# Nanobody variants against a Streptomyces anti-sigma factor antagonist

The target was an anti-sigma factor antagonist from Streptomyces, possibly a single domain of it.

Target sequence: MQPALGVDVTTYDHTVVVSVSGELDTDTSPLVARATGTLDLRPGGPALVLDLAGVTFIDAGALNMLLALRHNARAHGTTLRLRAVPAQAQQLLDLTGTRHLFTYCPGPAPGPGTRV

Starting nanobody, numbered sequentially along the chain: EVQLVESGGGLVQPGGSLTLSCAASGSDFSIYIYAWYRQAPGKKRELVAGITPDGILRYMDSVKGRFTISRDNAKNSVYLQMNSLRAEDTAVYYCAALRLVEGVLTYYWGQGTLVTVSS

Computed backbone of the complex, before any changes:
């Protein structure tokens, strides 16, 4: 049985990138929450980027983890940015009206987000 | 808190039609997003269709043009009209109610109703 979710953390001078691969759901989202929970988020500290290029599935529980992460980053004076949001996740963001709550990495947005 | 009860599932031949119903109780029906999800054996539960409180509709690509979601605020009910059914539409269908409150997505599930599309 293969791992359900991969999480990789890379730290740069002004940015921490958390790269996620696999199925992001209620059962696997704690792995991302744990990886981000060890970060020292503060005003003037590194921005947090969550790279979703490898994510093949997302559900409502995972969306709640993303919303909680966004809230926590804002509470500590920093910003969560999403990169490479897959089409399936875009549908859930659109339906729930949460797409506009997140900040996205500069450049072309993943999927059809550049038009809406 | 919301309670959801699905009905209308059954056995239907390919090309046939079926209407699923979802009765909601326990809270103000009109403020929720309603959605139909489905889960085939061995698969993750996937979003099929959704309707916002203000009537915006979303559909997965494979059902677009064949399925129609609607809501009736007077009857506290949500419907999924399924036309041109195919074998791959076989699944347990779940009604869901969703609401974003203070940055937290609250959601409730029904118990599901089985749709089988078979010759």
């Amino acid at each position: 049985m293969q791992p359900a979710l991969g999480v990789d953390v890379t730290t740069y001078d002004h940015t921490v990138v958390v790269s996620v691969s696999g199925e992001l759901d209620t059962d696997t989202s704690p792995l991302v929450a744990r990886a981000t929970g060890t970060l020292d988020l503060r005003p003037g500290g590194p921005a947090l980027v969550l790279d979703l290029a490898g994510v093949t599935f997302i559900d409502a529980g995972a969306l709640n983890m993303l919303l909680a992460l966004r809230h926590n980053a804002r509470a500590h004076g920093t910003t969560l940015r999403l990169r490479a949001v897959p089409a399936q996740a875009q549908q859930l963001l659109d339906l729930t009206g949460t797409r506009h709550l997140f900040t996205y990495c500069p450049g072309p947005a993943p999927g059809p987000g550049t038009r809406v | 808190e919301v309670q959801l009860v699905e009905s209308g599932g059954g056995l239907v031949q390919p090309g046939g039609s079926l209407t699923l119903s979802c009765a909601a109780s326990g809270s103000d029906f009109s403020i929720y997003i309603y959605a139909w999800y489905r889960q085939a054996p061995g698969k993750k539960r996937e979003l099929v269709a959704g309707i916002t409180p203000d009537g915006i509709l979303r559909y997965m690509d494979s059902v677009k043009g064949r399925f129609t979601i609607s809501r009736d605020n007077a009857k506290n009910s949500v419907y999924l009209q399924m036309n041109s059914l195919r074998a791959e539409d076989t699944a347990v269908y779940y009604c869901a109610a969703l609401r974003l409150v203070e940055g937290v997505l609250t959601y409730y599930w029904g118990q599901g109703t089985l749709v089988t599309v078979s010759s």

All structures and outcomes described here were predicted by a model, and none was checked by experiment.

## Trial 1: Tyr59Ile/Leu105Gly

The double swap Tyr59Ile/Leu105Gly scored below the starting design and was dropped. Leu105, in CDR3, had rested against target Ala60, Leu63 and Thr96, with a backbone hydrogen bond to Asn64, while Tyr59 in CDR2 had only grazed target Gln91. The variant could not be placed reliably on the target. Losing leucine's nonpolar side chain was a plausible cause, although neither swap was tried alone.

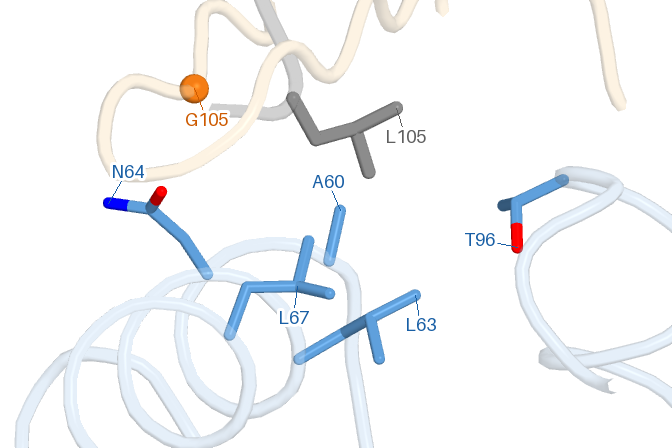
Leu105Gly, with the old side chain in gray, the new residue in orange and target Ala60, Leu63, Asn64, Leu67 and Thr96 in blue. These views use one predicted model apiece and draw its polar contacts as dashes; the text follows the consensus of the predictions, so the two can differ.

## Trial 2: Leu100Asp/Tyr107Asn

Leu100Asp/Tyr107Asn, both in CDR3, came out level with the start, which remained the best design so far. Asp100 gave up leucine's contact with target Thr98, whereas Asn107 stayed against target Ala60 and hydrogen-bonded to its backbone. Elsewhere, binder Leu105 left Ala60, binder Thr52 met target Leu95, and the backbone of binder Tyr59 bonded to target Gln91. These gains and losses may have cancelled.

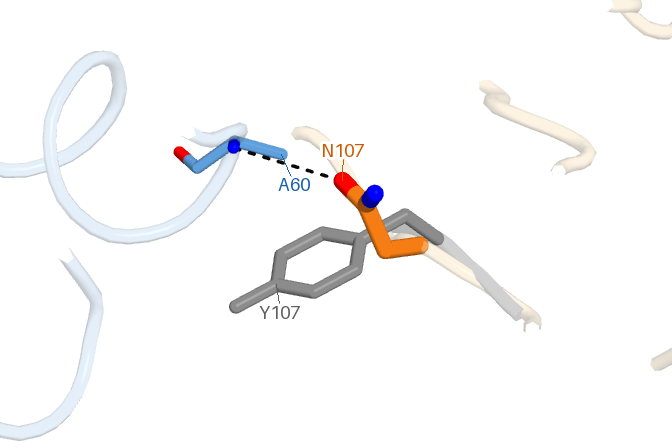
Tyr107Asn beside target Ala60, with the old binder laid onto the new pose.

## Trial 3: Leu105Tyr

Leu105Tyr was predicted to be tolerated, matching the start without replacing it. Tyrosine kept the backbone bond to target Asn64 and the contacts with Leu63 and Thr96. It lost Ala60, but reached Leu67 and Thr98 and hydrogen-bonded to the Thr96 backbone. This target patch apparently had room for a ring, though the wider reach brought no benefit.

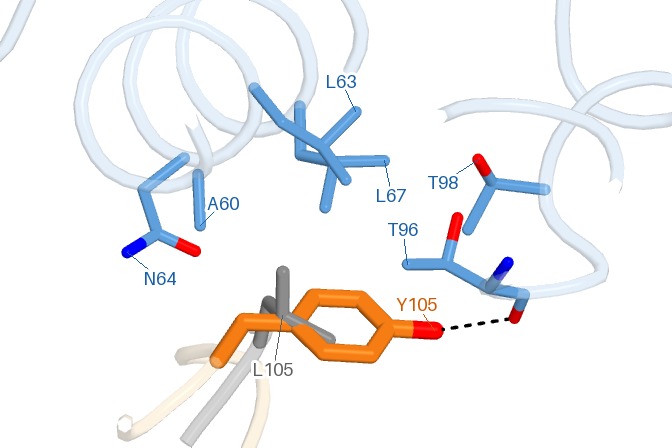
Leu105Tyr among target Ala60, Leu63, Asn64, Leu67, Thr96 and Thr98.

## Trial 4: Ile33Thr/Leu98Phe

With Ile33Thr/Leu98Phe, computed binding went up, and the variant became the best design so far. In CDR1, Ile33 had lain against target Leu95 and Thr96; threonine kept only Leu95 but added a hydrogen bond to its backbone. In CDR3, Leu98 had scarcely reached target Thr96, whereas the larger phenylalanine settled against Ala60, Leu92 and Thr96. Binder Thr52, Tyr59 and Tyr107 also engaged target Leu95, Gln91 and Gly61, respectively. The new polar bond, the fuller nonpolar packing or both could have been responsible.

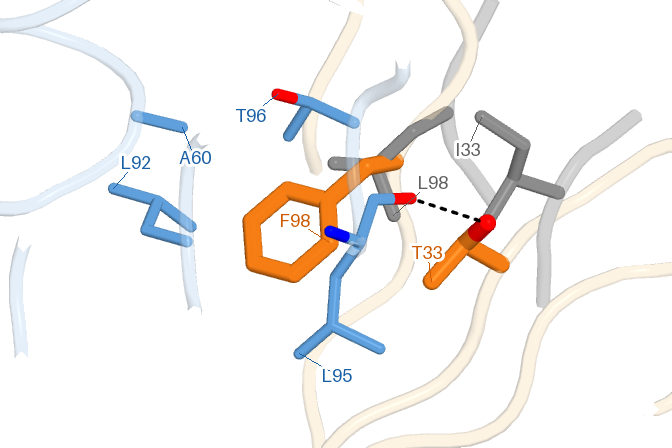
Ile33Thr/Leu98Phe with target Ala60, Leu92, Leu95 and Thr96.

## Trial 5: Phe98Met/Leu105Val

Phe98Met/Leu105Val scored on a par with the best design so far and was not kept. Met98 only brushed target Leu92, Leu95 and Thr96. The shorter Val105 lost target Ala60 but held Leu63, Thr96 and the backbone bond to Asn64, while binder Tyr107 slipped off target Gly61. The contacts did not explain why this thinner packing cost so little.

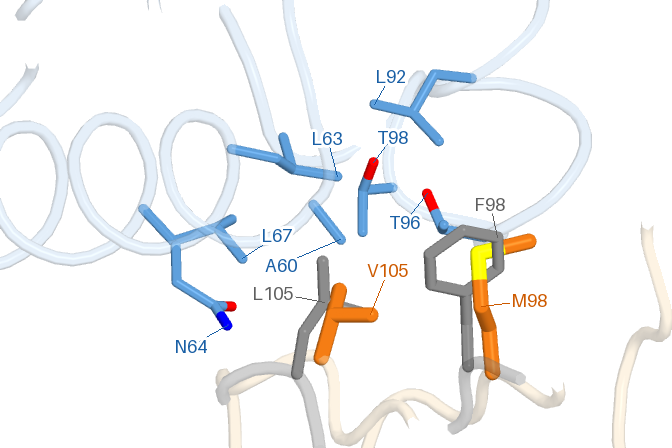
Phe98Met/Leu105Val with target Ala60, Leu63, Asn64, Leu67, Leu92, Thr96 and Thr98.

## Trial 6: Leu57Thr

The CDR2 swap Leu57Thr left computed binding essentially unchanged and was set aside. Neither side chain made lasting contact with the target, which probably explained why a smaller, more polar residue made no difference.

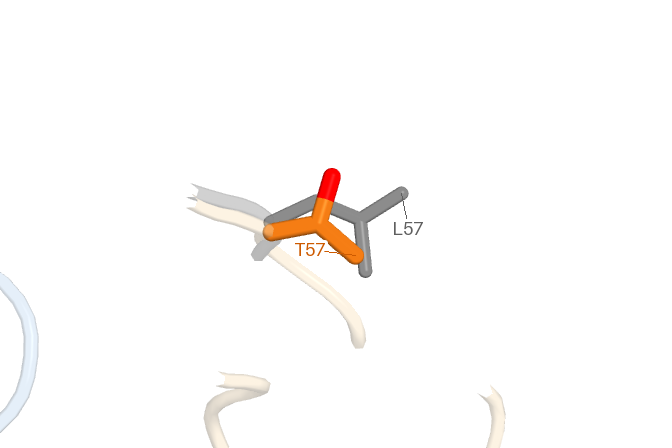
Leu57Thr, with no target residue near enough to be drawn.

## Trial 7: Thr52Phe/Arg58Trp

Thr52Phe/Arg58Trp, both in CDR2, came out far behind in the prediction and was discarded. Arg58 had lain along target Asp94 and Leu95, forming a salt bridge with Asp94; the uncharged tryptophan met Gln91 instead. Phe52 kept threonine's contact with Leu95 and added Asp94. Binder Tyr59 lost its backbone bond to target Gln91, although binder Leu100 gained target Leu101. The missing charge pair or crowding by two new rings could have accounted for the fall.

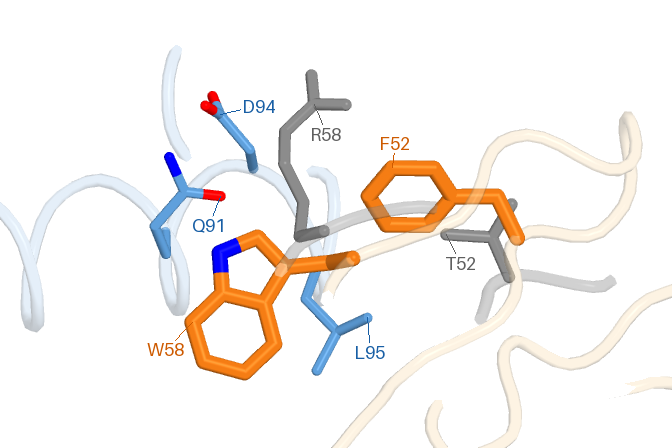
Thr52Phe/Arg58Trp beside target Gln91, Asp94 and Leu95.

## Trial 8: Gly50Met/Phe98Val

Gly50Met/Phe98Val was predicted to be severely damaging, so the trial 4 design stayed. Gly50, in CDR2, had sat just within reach of target Leu95, and Phe98 had covered target Ala60, Leu92 and Thr96. No dependable binding arrangement emerged for the variant. Methionine may not have fitted where glycine had been, or the short, branched valine may have suited position 98 poorly.

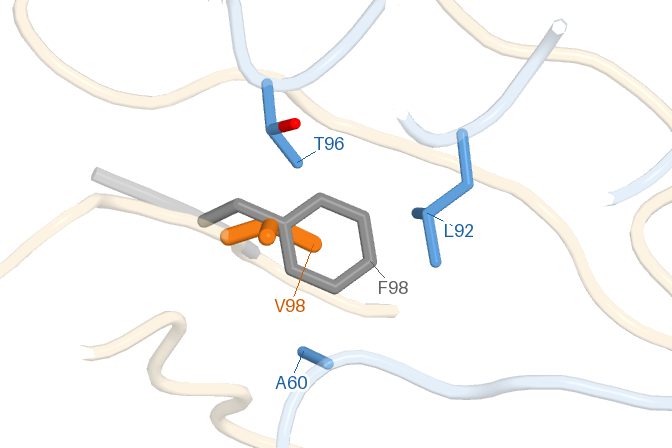
Phe98Val laid onto the earlier design's pose, with target Ala60, Leu92 and Thr96.

## Trial 9: Gly103Met/Tyr107Met

By the score, the CDR3 pair Gly103Met/Tyr107Met was equivalent to the best design so far, and it was not adopted. Gly103 had skimmed target Leu67, while methionine there reached target Leu101. Met107 retained target Ala60 but lost tyrosine's contact with Gly61 and its hydrogen bond to Thr26. Binder Phe98 also left Ala60. The new nonpolar contact may have offset these losses, or they may have mattered little.

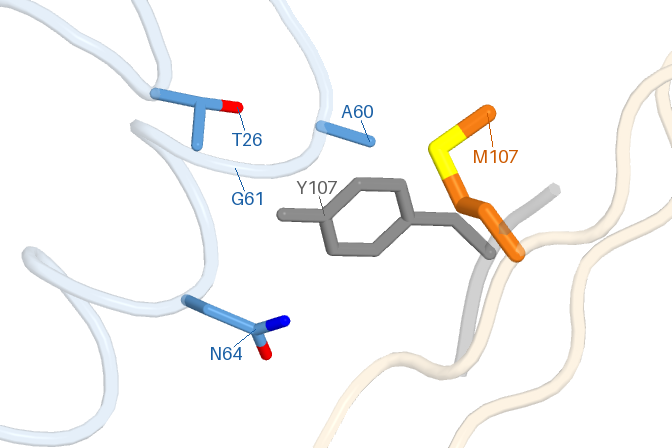
Tyr107Met with target Thr26, Ala60, Gly61 and Asn64.

## Trial 10: Arg58Leu/Tyr107Phe

After Arg58Leu/Tyr107Phe, computed binding went down, and both swaps were dropped. Leu58 touched target Gln91, Asp94 and Leu95 but could not replace arginine's salt bridge. Phe107, lacking a hydroxyl, lost the bond to target Thr26 and kept only Ala60. Binder Phe98 gained Leu95, while binder Tyr59 lost its bond to Gln91. Since other replacements of Tyr107 had been tolerated, the change at position 58 was the likelier cause.

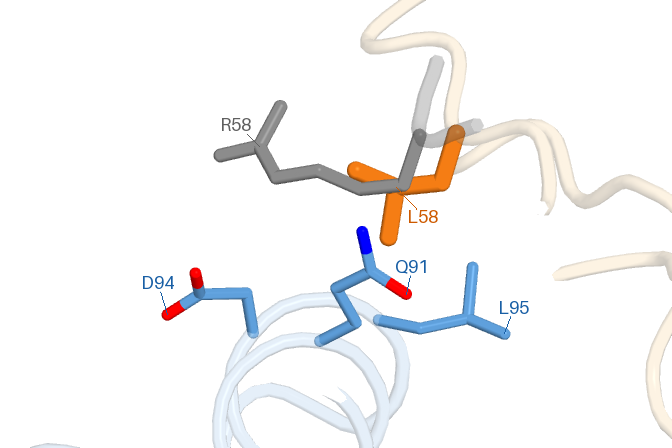
Arg58Leu beside target Gln91, Asp94 and Leu95.

## Trial 11: Gly103Val/Val104Ser

Gly103Val/Val104Ser made no appreciable difference to the prediction and was not carried forward. The old CDR3 residues had only fleeting contact with target Leu67 and Asn64. Their replacements stayed equally peripheral, with Val103 near target Leu67 and Arg70, and Ser104 near target Asn64 and Leu67.

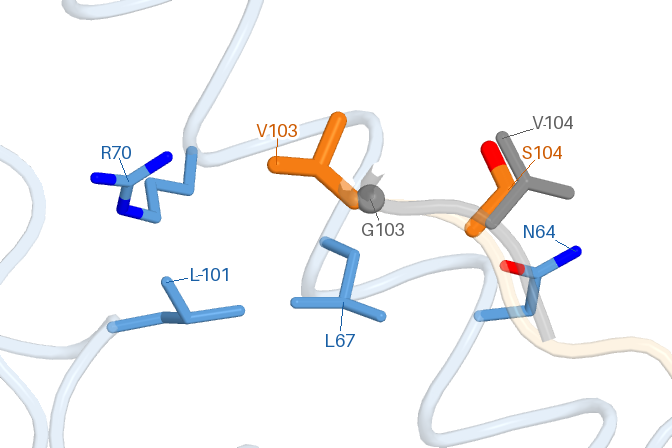
Gly103Val/Val104Ser with target Asn64, Leu67, Arg70 and Leu101.

## Trial 12: Phe98Leu/Leu105Val

Phe98Leu/Leu105Val roughly tied with the trial 4 design, which was retained. Leu98 kept only target Thr96, and Val105 again held target Leu63, Thr96 and the backbone bond to Asn64. Binder Lys44 and Arg58 gained target Phe57 and Gln91, respectively, while binder Tyr107 lost Gly61. Restoring leucine at no clear cost suggested that Thr33 had contributed in trial 4, though the accompanying valine left this uncertain.

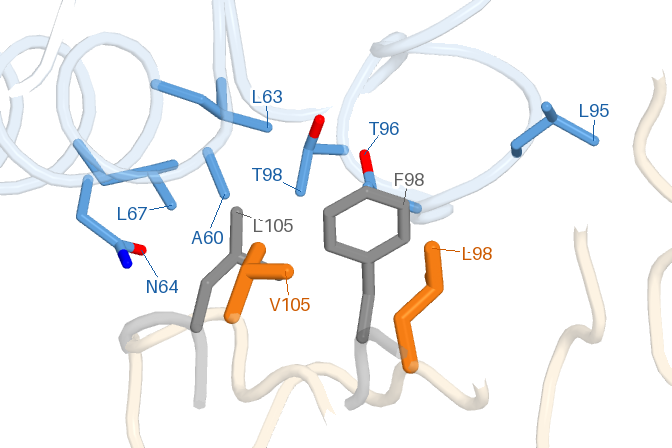
Phe98Leu/Leu105Val with target Ala60, Leu63, Asn64, Leu67, Leu95, Thr96 and Thr98.

## Trial 13: Val104His/Thr106Leu

Val104His/Thr106Leu came out ahead in the prediction, and both CDR3 swaps joined the best design so far. His104, like valine, merely grazed target Asn64, and neither residue at binder position 106 engaged the target consistently. The contacts did not explain the gain; an effect on loop shape was one possibility.

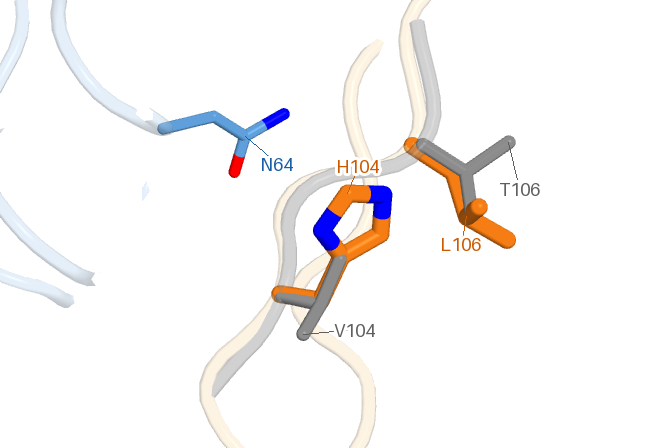
Val104His/Thr106Leu near target Asn64.

## Trial 14: Arg58Gly/Leu105Thr

Arg58Gly/Leu105Thr scored far below the trial 13 design and was rejected. Gly58 lost the salt bridge to target Asp94 and hardly reached Gln91 and Leu95. Thr105 kept the backbone bond to target Asn64 and added another hydrogen bond to it, but gave up leucine's packing against Ala60, Leu63 and Thr96. The extra bond seemingly could not compensate for weakening both patches.

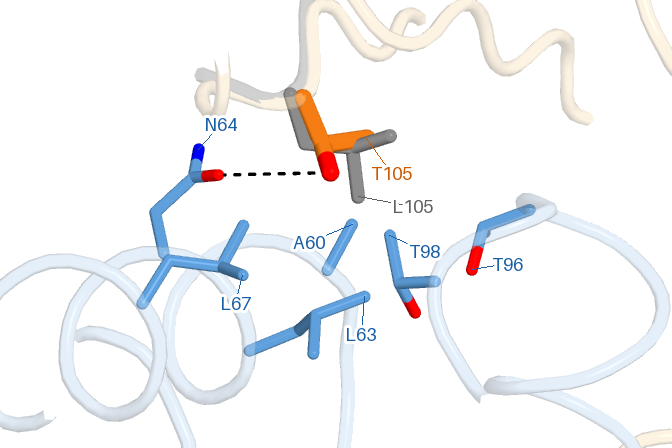
Leu105Thr among target Ala60, Leu63, Asn64, Leu67, Thr96 and Thr98.

## Trial 15: Leu105Ile

Leu105Ile was superior by the score and was carried forward. Isoleucine left target Ala60 but preserved Leu63, Thr96 and the backbone bond to Asn64, and it added close contact with Asn64, Leu67 and Thr98. Tyrosine had reached much the same residues without benefit, and the shorter valine had brought no gain in its pairings, so isoleucine's combination of length and branching probably fitted better.

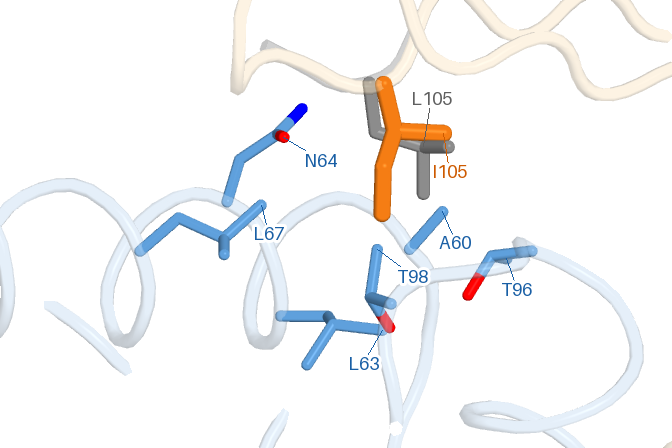
Leu105Ile among target Ala60, Leu63, Asn64, Leu67, Thr96 and Thr98.

## Trial 16: Tyr59Phe

Tyr59Phe was predicted to be neutral, leaving the best design so far unchanged. Both residues hydrogen-bonded to target Gln91 through their own backbone, so the tyrosine hydroxyl appeared dispensable.

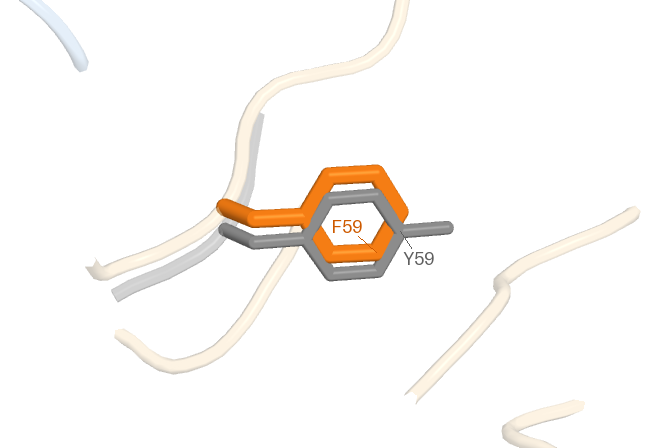
Tyr59Phe, with no target residue near enough to be drawn.

## The best design overall

The trial 15 design, carrying Ile33Thr/Leu98Phe/Val104His/Leu105Ile/Thr106Leu, was the best overall. It scored far above the start, and its interface was predicted with confidence.

Final sequence: EVQLVESGGGLVQPGGSLTLSCAASGSDFSIYTYAWYRQAPGKKRELVAGITPDGILRYMDSVKGRFTISRDNAKNSVYLQMNSLRAEDTAVYYCAAFRLVEGHILYYWGQGTLVTVSS

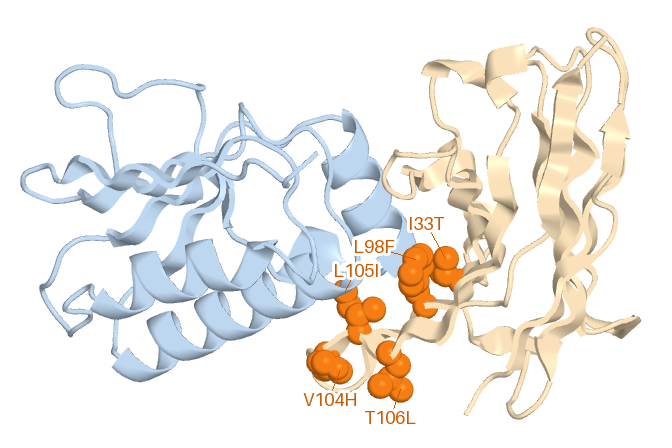
The final complex, with the target in pale blue, the binder in pale orange and side chains that differ from the start as orange spheres.

## What the predictions favored

Along the target helix bearing Gln91, Asp94 and Leu95, the predictions favored binder Arg58, whose positive charge paired with Asp94. Every variant lacking it fell behind, although each also carried a second swap. Binder Thr33, Leu47 and Thr52 gathered around Leu95, with Thr33 bonding to its backbone, and either tyrosine or phenylalanine at position 59 supported the backbone bond to Gln91. Framework Lys44, never varied, formed another salt bridge with target Asp25.

On the patch around target Leu63, Leu67 and Thr96, they favored a hydrophobic residue at binder position 105, preferably isoleucine, with its backbone bonded to target Asn64. Binder Phe98, Leu100 and Tyr107 extended the interface but accepted some replacements. His104, which lay against Asn64 in the final model, and Leu106 were favored as a pair, while positions 57 and 103 were permissive.

The predictions argued against removing Arg58, placing glycine or threonine at 105, adding bulk at 50 or 52, or using valine at 98 or isoleucine at 59. All these cautions came from paired swaps, so individual blame remained uncertain.